# Shaping an antibody against a Camelimonas head-tail adaptor

A proline, its side chain closed into a ring, sits between a serine and a glutamine on one strand of this site. The target is a head-tail adaptor from Camelimonas, possibly just one domain of it, and the binder is an antibody Fv. None of these binders has been made or assayed; all structures and binding effects are computed.

Target sequence: MNATGVNGGGSRRRRIIIEQAVDTPDGAGGFSRVWSPQAAVWASFRLIRAAPRDMADRPALAVVWSVRLRWRDDLDGTRRLRDGARIFTILGGGDPDGRKAWLDVRVEEETA

Starting antibody: VH: EVQLVQSGPELKKPGASVKVSCKASGYTFTSNQMNWVRQAPGQGLEWMGWIQTDTGKPTYADDFKGRFVFSLDTSVSTAYLQISSLKAEDTAVYYCERRNPQDNWGQGTLVTVSS VL: DIQVTQSPSSLSASVGDRVTITCITSTDIDTLLNWYQQKPGKVPKLLISGASTLQPGVPSRFSGSGSGTDFTLTISSLQPEDVATYYCLQIWDTPLTFGQGTKVEIK

Backbone model:
């Protein structure tokens, strides 16, 4: 590591939590959703897109990340990723080299 | 209905080997990890490790690195625990467990090691 | 390895009493802690996942709370069928670690 501590690139590795949606009836004809933590994993984040939130006639594009983690086959629309208070909605993903070693997921970061 | 059905009780002498089976049904076997948990008589639960059922990659807790081997036969949706060079302190009930997305336990397999 | 210290190791309480069981972890594990019940002669059963999520079919007198390093299982009004040993399990990192258990009995 040089004196600046910069290795280049945009990827960062961090401990994240995979959560499962649990939907329950709310007694008023709708559902309330609770997110139940299921596992903690190491993942690398790489920024794909960040757009200004103040775009005029339309909502700004959200921040989109590519997230690389060890292979698993249970990340679908009932799951999300969390890092502390930061919430990431899964948009899609795949096995980057077909070897079931890694999984790349595209996520949108939710705004508070 | 998810079921984990384990092989029956075993009585072994020290130095022998044993292979406990855990047959899964009611879900896609290769989509989860299978845990192994030990409970010695009158004692608490001890996580031994898990095996990833899609890759066959095991992870062992430190006390179980060596004589304890996890394996799979995915053609029959079965996980195995093999213990070699059995010792008296291996006497325990051995459970298989699927923890995610739903918690399911096998009925346990008592392995008794005595001379 | 993450150490999990569960207390008390045993307790005796009357029907209707509020019972509290505590697990303390050696490192911050966010909310990645499960609670299990094992009745005598039975296999363990998950009661609460992720510190506070009550599992289907578990009576509402059971609740869990905590995050970071301090976690609590509460039985708001102890019933005779709650006689069991209770375990916590940290699921933050391998090796996964159980607490040593808390044996709950009726006076």
């Amino acid at each position: 590591m040089n004196a600046t501590g910069v290795n280049g690139g945009g990827s960062r590795r961090r401990r994240i939590i995979i959560e499962q949606a649990v939907d329950t009836p709310d007694g008023a004809g709708g559902f309330s959703r609770v997110w139940s933590p299921q596992a903690a994993v190491w993942a690398s984040f790489r920024l794909i897109r960040a757009a200004p939130r103040d775009m005029a006639d339309r909502p700004a594009l959200a921040v989109v990340w590519s997230v690389r983690l060890r292979w698993r086959d249970d990340l679908d629309g009932t799951r999300r990723l969390r890092d502390g208070a930061r919430i990431f909605t899964i948009l899609g993903g795949g096995d980057p080299d077909g070897r079931k070693a890694w999984l790349d997921v595209r996520v949108e970061e939710e705004t508070a | 209905e998810v079921q984990l059905v384990q092989s029956g009780p075993e009585l072994k002498k020290p130095g022998a080997s044993v292979k406990v089976s855990c047959k899964a049904s009611g879900y896609t076997f290769t989509s989860n990890q299978m845990n192994w948990v030990r409970q010695a008589p009158g004692q608490g639960l001890e996580w031994m490790g898990w095996i990833q059922t899609d890759t066959g990659k095991p992870t062992y807790a430190d006390d179980f690195k060596g004589r304890f081997v996890f394996s799979l036969d995915t053609s029959v949706s079965t996980a195995y625990l093999q213990i070699s060079s059995l010792k008296a302190e291996d006497t325990a009930v051995y459970y298989c467990e699927r923890r995610n997305p739903q918690d399911n336990w096998g009925q346990g397999t008592l392995v008794t090691v005595s001379s | 390895d993450i150490q999990v210290t569960q207390s008390p190791s045993s307790l005796s309480a009357s029907v209707g009493d509020r019972v509290t069981i505590t697990c303390i972890t050696s490192t911050d594990i966010d909310t990645l802690l499960n609670w299990y019940q094992q009745k005598p002669g039975k296999v363990p059963k998950l009661l609460i996942s992720g510190a506070s999520t009550l599992q289907p079919g578990v009576p509402s007198r059971f609740s869990g709370s905590g995050s970071g390093t301090d976690f609590t299982l509460t039985i708001s009004s102890l019933q005779p069928e709650d006689v069991a040993t209770y375990y916590c399990l940290q699921i933050w990192d391998t090796p996964l670690t159980f607490g040593q258990g808390t044996k709950v009995e009726i006076k």

Numbering runs sequentially along each chain, without an antibody numbering scheme. Residues labelled heavy-chain or light-chain belong to the antibody. Each candidate is compared with the parent, the best design up to that point.

## The CDR3 loops and their neighbours

The first candidate combines heavy-chain P101Q with light-chain W92Y and D93W. In the parent, heavy-chain P101 grazes target Q38 and R79. Light-chain W92 rests against target R15, I17 and A40 and makes a backbone hydrogen bond to R15, which also forms a salt bridge with light-chain D93.

The combination is predicted to be strongly deleterious, and it yields no reliable binding mode. Shrinking the aromatic ring and removing the neighbouring charge may both hurt, but the three effects cannot be separated.

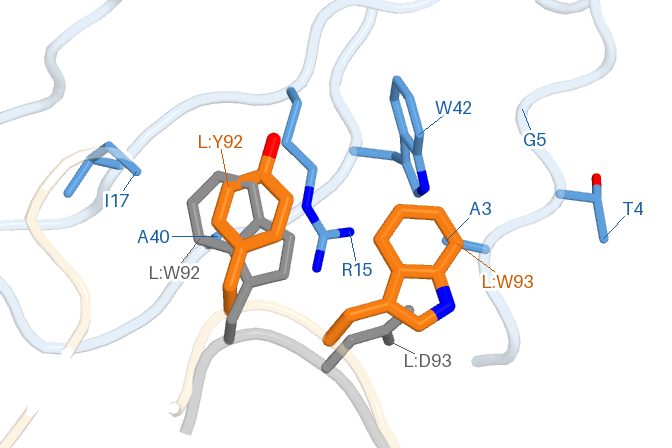
Light-chain W92Y and D93W near target R15, I17 and A40, with old side chains gray, new ones orange and target residues blue. Each close-up shows one of several predicted models, with close polar atoms joined by dashes; the text goes by what most predictions agree on, which may be fewer bonds.

Heavy-chain P101L changes only the proline that brushes target Q38 and R79. The predicted effect is neutral. Leucine lies against target Q20, apparently without net benefit, and the parent stays.

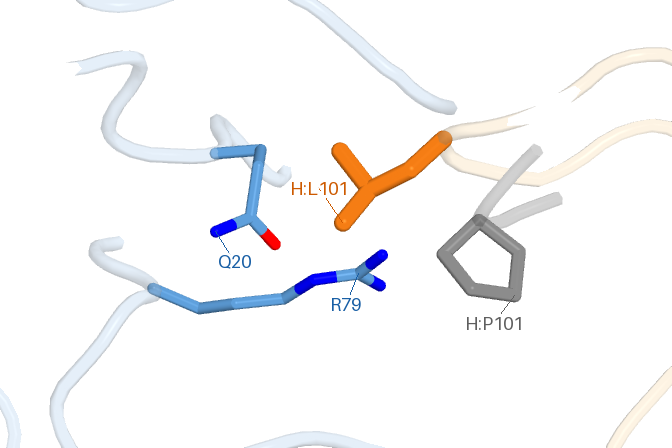
Heavy-chain P101L with target Q20 and R79.

Light-chain L32V shortens a CDR-L1 side chain that touches target I17, P37 and A39. This candidate comes out far behind in the prediction, with no dependable placement on the target. In this parent, leucine's reach may be needed to span the nonpolar patch.

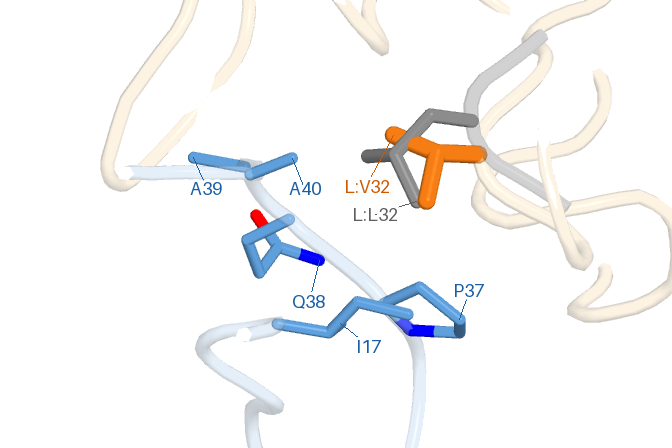
Light-chain L32V beside target I17, P37 and A39.

Heavy-chain D54N comes together with light-chain D30V and T31S. Heavy-chain D54 hydrogen-bonds to target W71 and lies near the like-charged D73. Light-chain D30 contacts target I17 and forms a salt bridge with R82, while light-chain T31 skims target P37 and R82.

The trio is predicted to destabilize the complex severely, leaving its geometry uncertain. Valine cannot form the salt bridge, which is one possible cause among several.

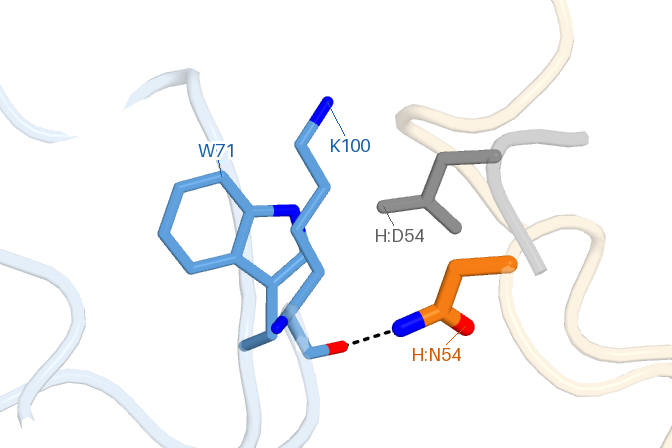
Heavy-chain D54N with target W71 and K100.

## Along the strand from target V34 to A40

Light-chain T53V replaces a CDR-L2 threonine that both touches and hydrogen-bonds to target S36. The mutation is predicted to be beneficial and enters the parent.

Valine has nearly the same shape, with a methyl in place of the hydroxyl. It gives up the hydrogen bond but contacts target V34 as well as S36. An exposed hydrogen bond competes with water, so the added nonpolar contact is plausibly worth more.

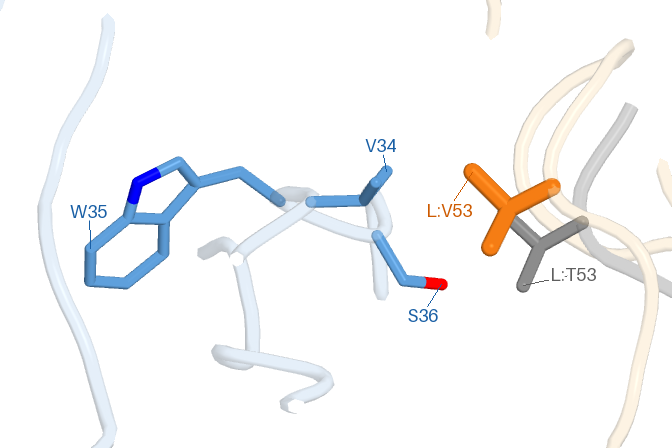
Light-chain T53V beside target V34, W35 and S36.

Light-chain I91F alters a CDR-L3 residue that leans on target Q38. It is predicted to stabilize the complex, and it too is carried forward.

The ring covers target P37 as well as Q38. Nearby, heavy-chain N100 gains a hydrogen bond to the backbone of target Q38, and light-chain L32 reaches target A40. Aromatic faces pair well with proline rings, and this one may also settle the surrounding loops against the strand.

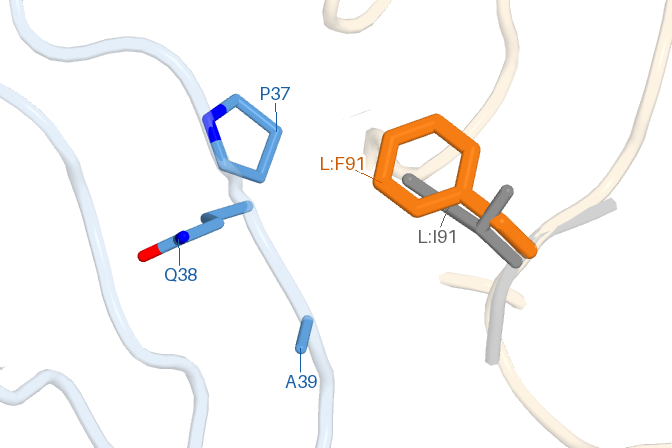
Light-chain I91F with target P37, Q38 and A39.

## Charged patches and the surrounding loops

Heavy-chain S31R lengthens a CDR-H1 residue that only just reaches target D73 and D74. The prediction is essentially unchanged, and the mutation is not kept. Arginine lies against target D73 and hydrogen-bonds to its backbone, but forms no salt bridge. The cost of ordering such a flexible side chain may cancel the gain.

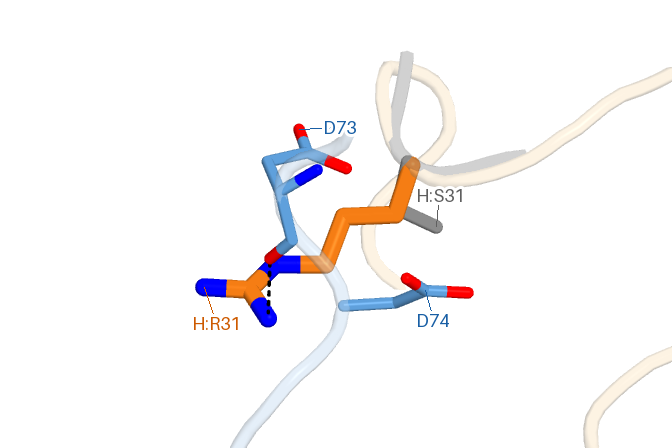
Heavy-chain S31R near target D73 and D74.

Light-chain D30N removes the charge from the aspartate that touches target I17 and pairs with R82. The predicted effect is negative. Asparagine keeps the contact with target I17 but loses the salt bridge. Because the two side chains are so similar in size, this is good evidence that the charge itself contributes.

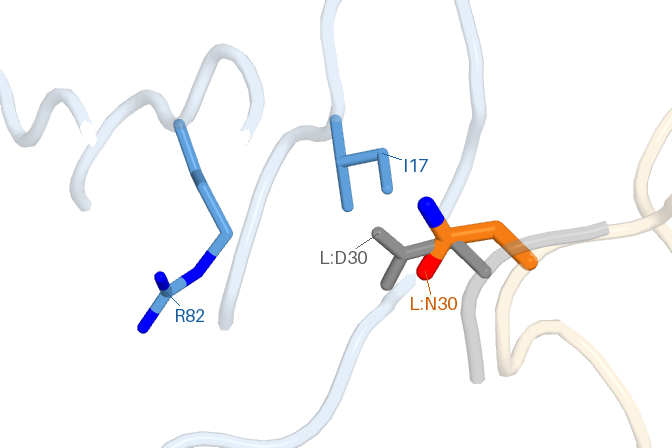
Light-chain D30N with target I17 and R82.

Heavy-chain P101L is now joined by light-chain D30G and L32V. In this parent, heavy-chain P101 grazes target Q20 and R79, light-chain D30 meets target I17 and R82, and light-chain L32 covers target I17, P37, A39 and A40.

The candidate falls far behind in the prediction and has no trustworthy binding mode. Trimming both CDR-L1 residues could remove too much charge and surface at once, though their separate shares are unknown.

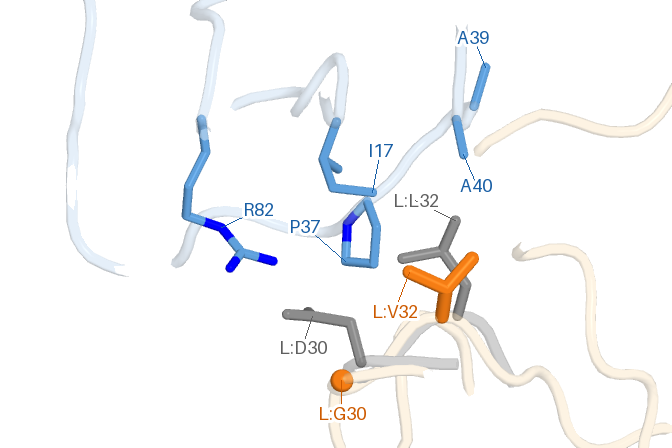
Light-chain L32V and D30G near target I17, P37, A39, A40 and R82.

Heavy-chain Q52N shortens a CDR-H2 glutamine that has no persistent contact with the target. This is predicted to be neutral, so the parent stands. Asparagine makes no lasting contact either, which probably explains the indifference.

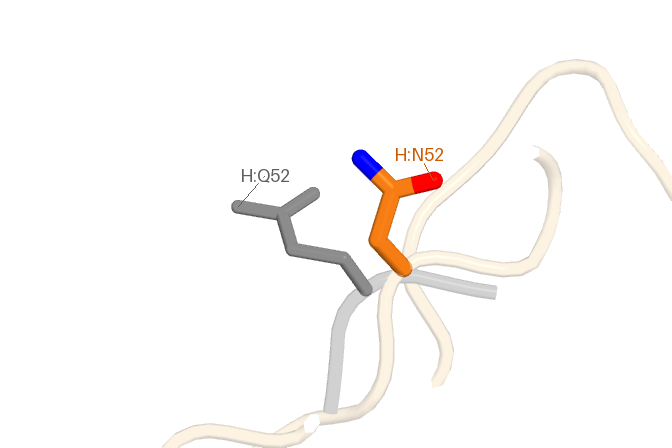
Heavy-chain Q52N, with no target residue close enough to draw.

## Where the two chains meet target Q38

Light-chain F91L exchanges the ring lying over target P37 and Q38 for a branched side chain. The exchange is predicted to be deleterious.

Leucine only brushes target Q38, A39 and A40. Light-chain L32 picks up a contact with target Q38, but heavy-chain N100 loses its hydrogen bond to that residue's backbone. Being hydrophobic seems insufficient here, and the ring's broad, flat shape probably matters.

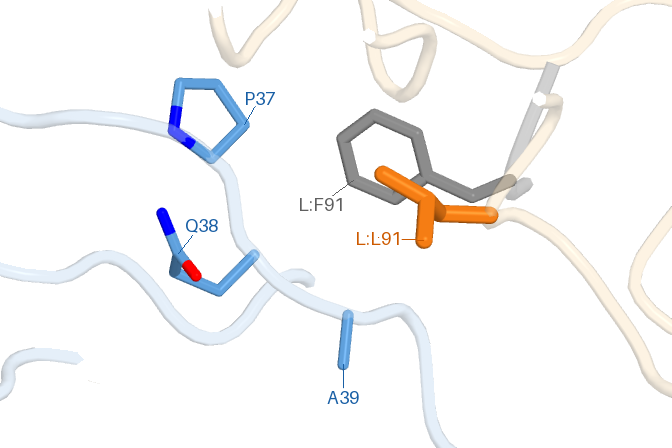
Light-chain F91L beside target P37, Q38 and A39.

Another candidate combines heavy-chain N100Y with light-chain L32V and D93E. Heavy-chain N100 touches target Q38 and hydrogen-bonds to its backbone. Light-chain L32 spans target I17, P37, A39 and A40, and light-chain D93 holds the salt bridge to target R15.

This candidate comes out ahead in the prediction, and all three mutations pass into the parent. Heavy-chain Y100 rests on target Q38 without the hydrogen bond, light-chain V32 retains only target I17, and light-chain E93 hardly reaches target R15. Two hydrogen bonds appear elsewhere, from the heavy-chain P101 backbone to target Q20 and from light-chain T31 to target R82.

The loops may have settled into a different fit, but no single mutation can take the credit. Light-chain L32V was very costly alone in the starting design, so its effect seems to depend on its neighbours.

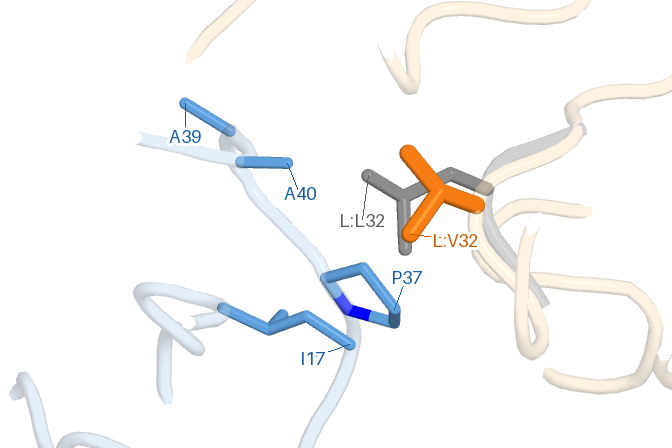
Light-chain L32V with target I17, P37, A39 and A40.

Heavy-chain D54F and Y100F are paired with light-chain F91M. Heavy-chain D54 now only skims target W71, heavy-chain Y100 lies on target Q38, and light-chain F91 covers target P37, Q38 and A39.

The predicted effect is strongly negative, and no reliable complex emerges. Losing the light-chain ring is a reasonable suspect given the leucine result, although either heavy-chain mutation could contribute.

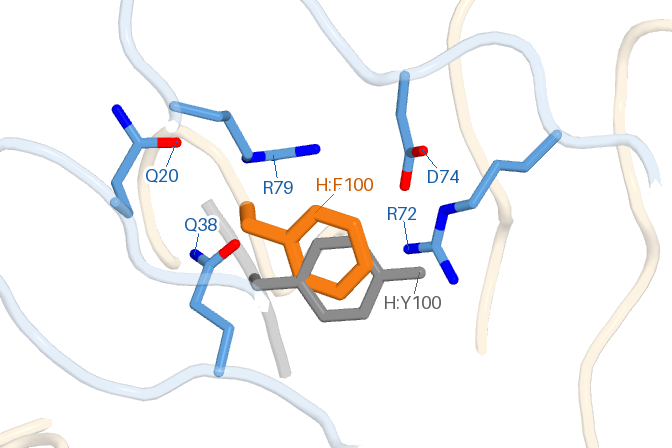
Heavy-chain Y100F among target Q20, Q38, R72, D74 and R79.

Heavy-chain P101G removes the ring from the residue whose backbone hydrogen-bonds to target Q20. This is predicted to destabilize the complex.

Glycine's backbone bonds to target Q38 instead, while heavy-chain Y100 shifts from Q38 to target R79. Since leucine was tolerated in an earlier parent, proline may not be uniquely suitable. More likely, glycine's flexibility lets the loop slip into a less favorable arrangement.

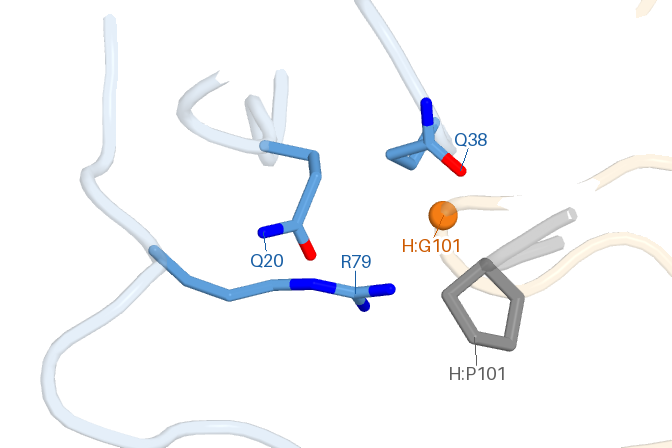
Heavy-chain P101G near target Q20, Q38 and R79.

## The light-chain loops around target I17 and P37

Heavy-chain Y100S accompanies light-chain T31W and V32M. The original residues, in that order, lean on target Q38, hydrogen-bond to target R82 and touch target I17.

Together the mutations are predicted to be highly deleterious, and the antibody cannot be placed with confidence. Lost heavy-chain contact and crowding in CDR-L1 are both plausible, but neither is isolated.

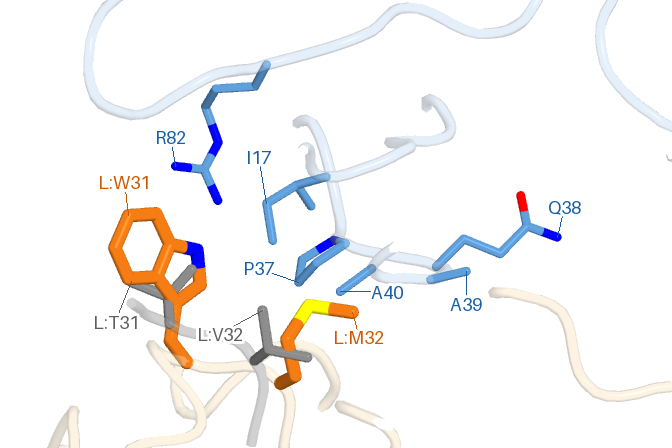
Light-chain V32M and T31W near target I17, P37, Q38 and R82.

Light-chain G50S adds a side chain where CDR-L2 passes lightly over target S36 and P37. Small as it is, the mutation is predicted to destabilize the complex greatly, with no convincing binding mode remaining. There may be no room for a side chain, or the loop may need backbone angles that favor glycine.

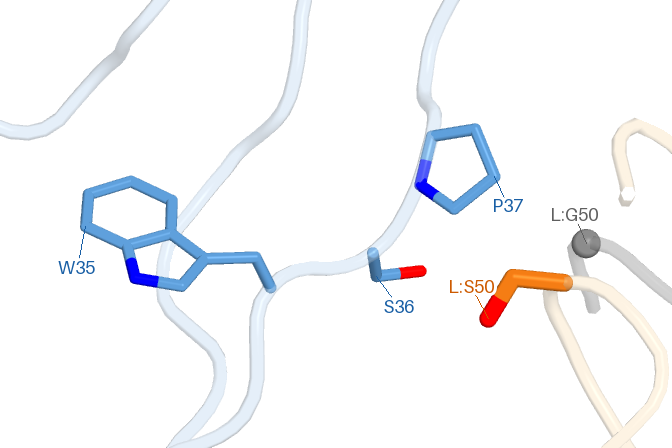
Light-chain G50S beside target W35, S36 and P37.

Light-chain V32I adds one carbon to the valine touching target I17. In the prediction, this candidate lands far behind the parent.

Isoleucine keeps that contact and adds target P37, yet the hydrogen bond between the heavy-chain P101 backbone and target Q20 disappears. In this parent, extra bulk may nudge the antibody out of position, though the contacts do not fully explain so large a loss.

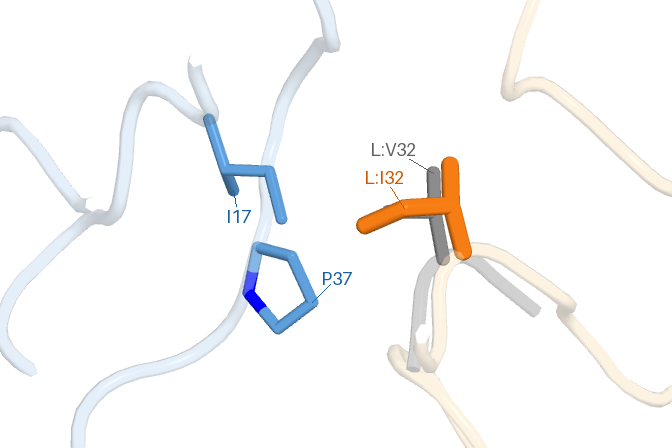
Light-chain V32I with target I17 and P37.

Light-chain F91I restores the starting isoleucine in place of the ring covering target P37, Q38 and A39. The predicted effect is sharply negative, and the binding mode becomes uncertain. The starting design accommodated isoleucine, so the present interface may rely more on the ring, perhaps because the shorter light-chain V32 no longer covers target P37 and A39.

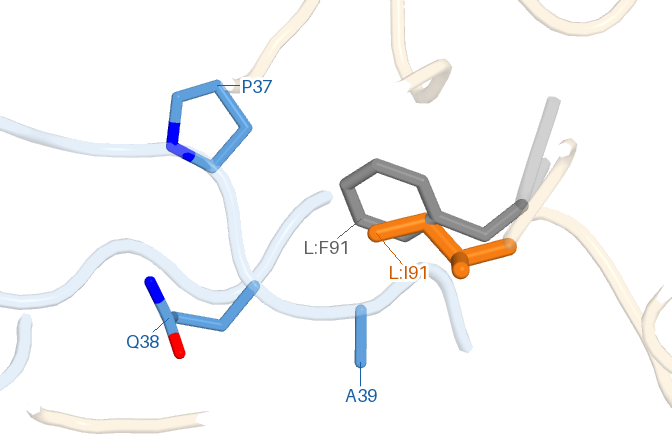
Light-chain F91I near target P37, Q38 and A39.

## What the target wants from a binder

The best design carries heavy-chain N100Y and light-chain L32V, T53V, I91F and D93E. It comes out far ahead of the starting antibody in the prediction, with a confidently modelled interface.

Final antibody: VH: EVQLVQSGPELKKPGASVKVSCKASGYTFTSNQMNWVRQAPGQGLEWMGWIQTDTGKPTYADDFKGRFVFSLDTSVSTAYLQISSLKAEDTAVYYCERRYPQDNWGQGTLVTVSS VL: DIQVTQSPSSLSASVGDRVTITCITSTDIDTVLNWYQQKPGKVPKLLISGASVLQPGVPSRFSGSGSGTDFTLTISSLQPEDVATYYCLQFWETPLTFGQGTKVEIK

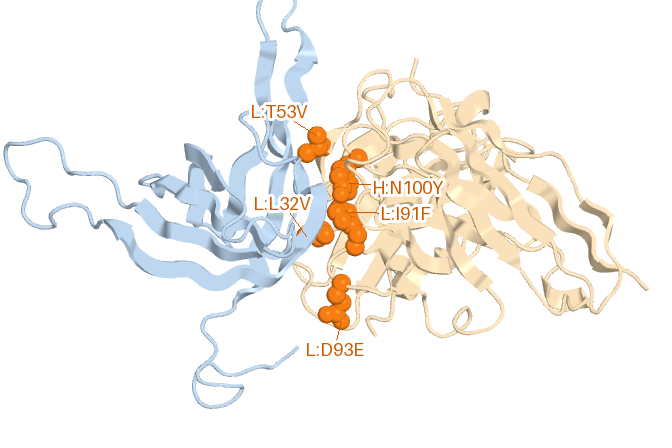
The whole final complex, with the target pale blue, the binder pale orange and side chains that differ from the start as orange spheres.

The predictions favor close, largely nonpolar contact along the target's strands. Light-chain position 91 prefers phenylalanine to isoleucine or leucine, its ring covering target P37, Q38 and A39. Light-chain position 53 prefers valine to threonine beside target V22, V34 and S36.

Polar contacts frame this patch, most clearly the negative charge of light-chain D30 opposite target R82. The modelled interface also includes hydrogen bonds from light-chain T31 to target R82, light-chain S49 to target S36, heavy-chain R99 to the target Q38 backbone, and the heavy-chain P101 backbone to target Q20. Light-chain W92 lies against target R15, I17 and A40, and heavy-chain Y100 against target Q38, though none of these supporting residues' side chains, apart from light-chain D30 and heavy-chain P101, is varied alone.

The predictions argue against neutralizing light-chain D30, replacing light-chain G50 with serine, or loosening heavy-chain position 101 with glycine. Light-chain position 32 needs a hydrophobic residue sized to its surroundings: leucine in the starting antibody, valine in the final one. The mutations at heavy-chain positions 31 and 52 offer no predicted gain, and added contact appears useful only when it preserves the fit of both chains.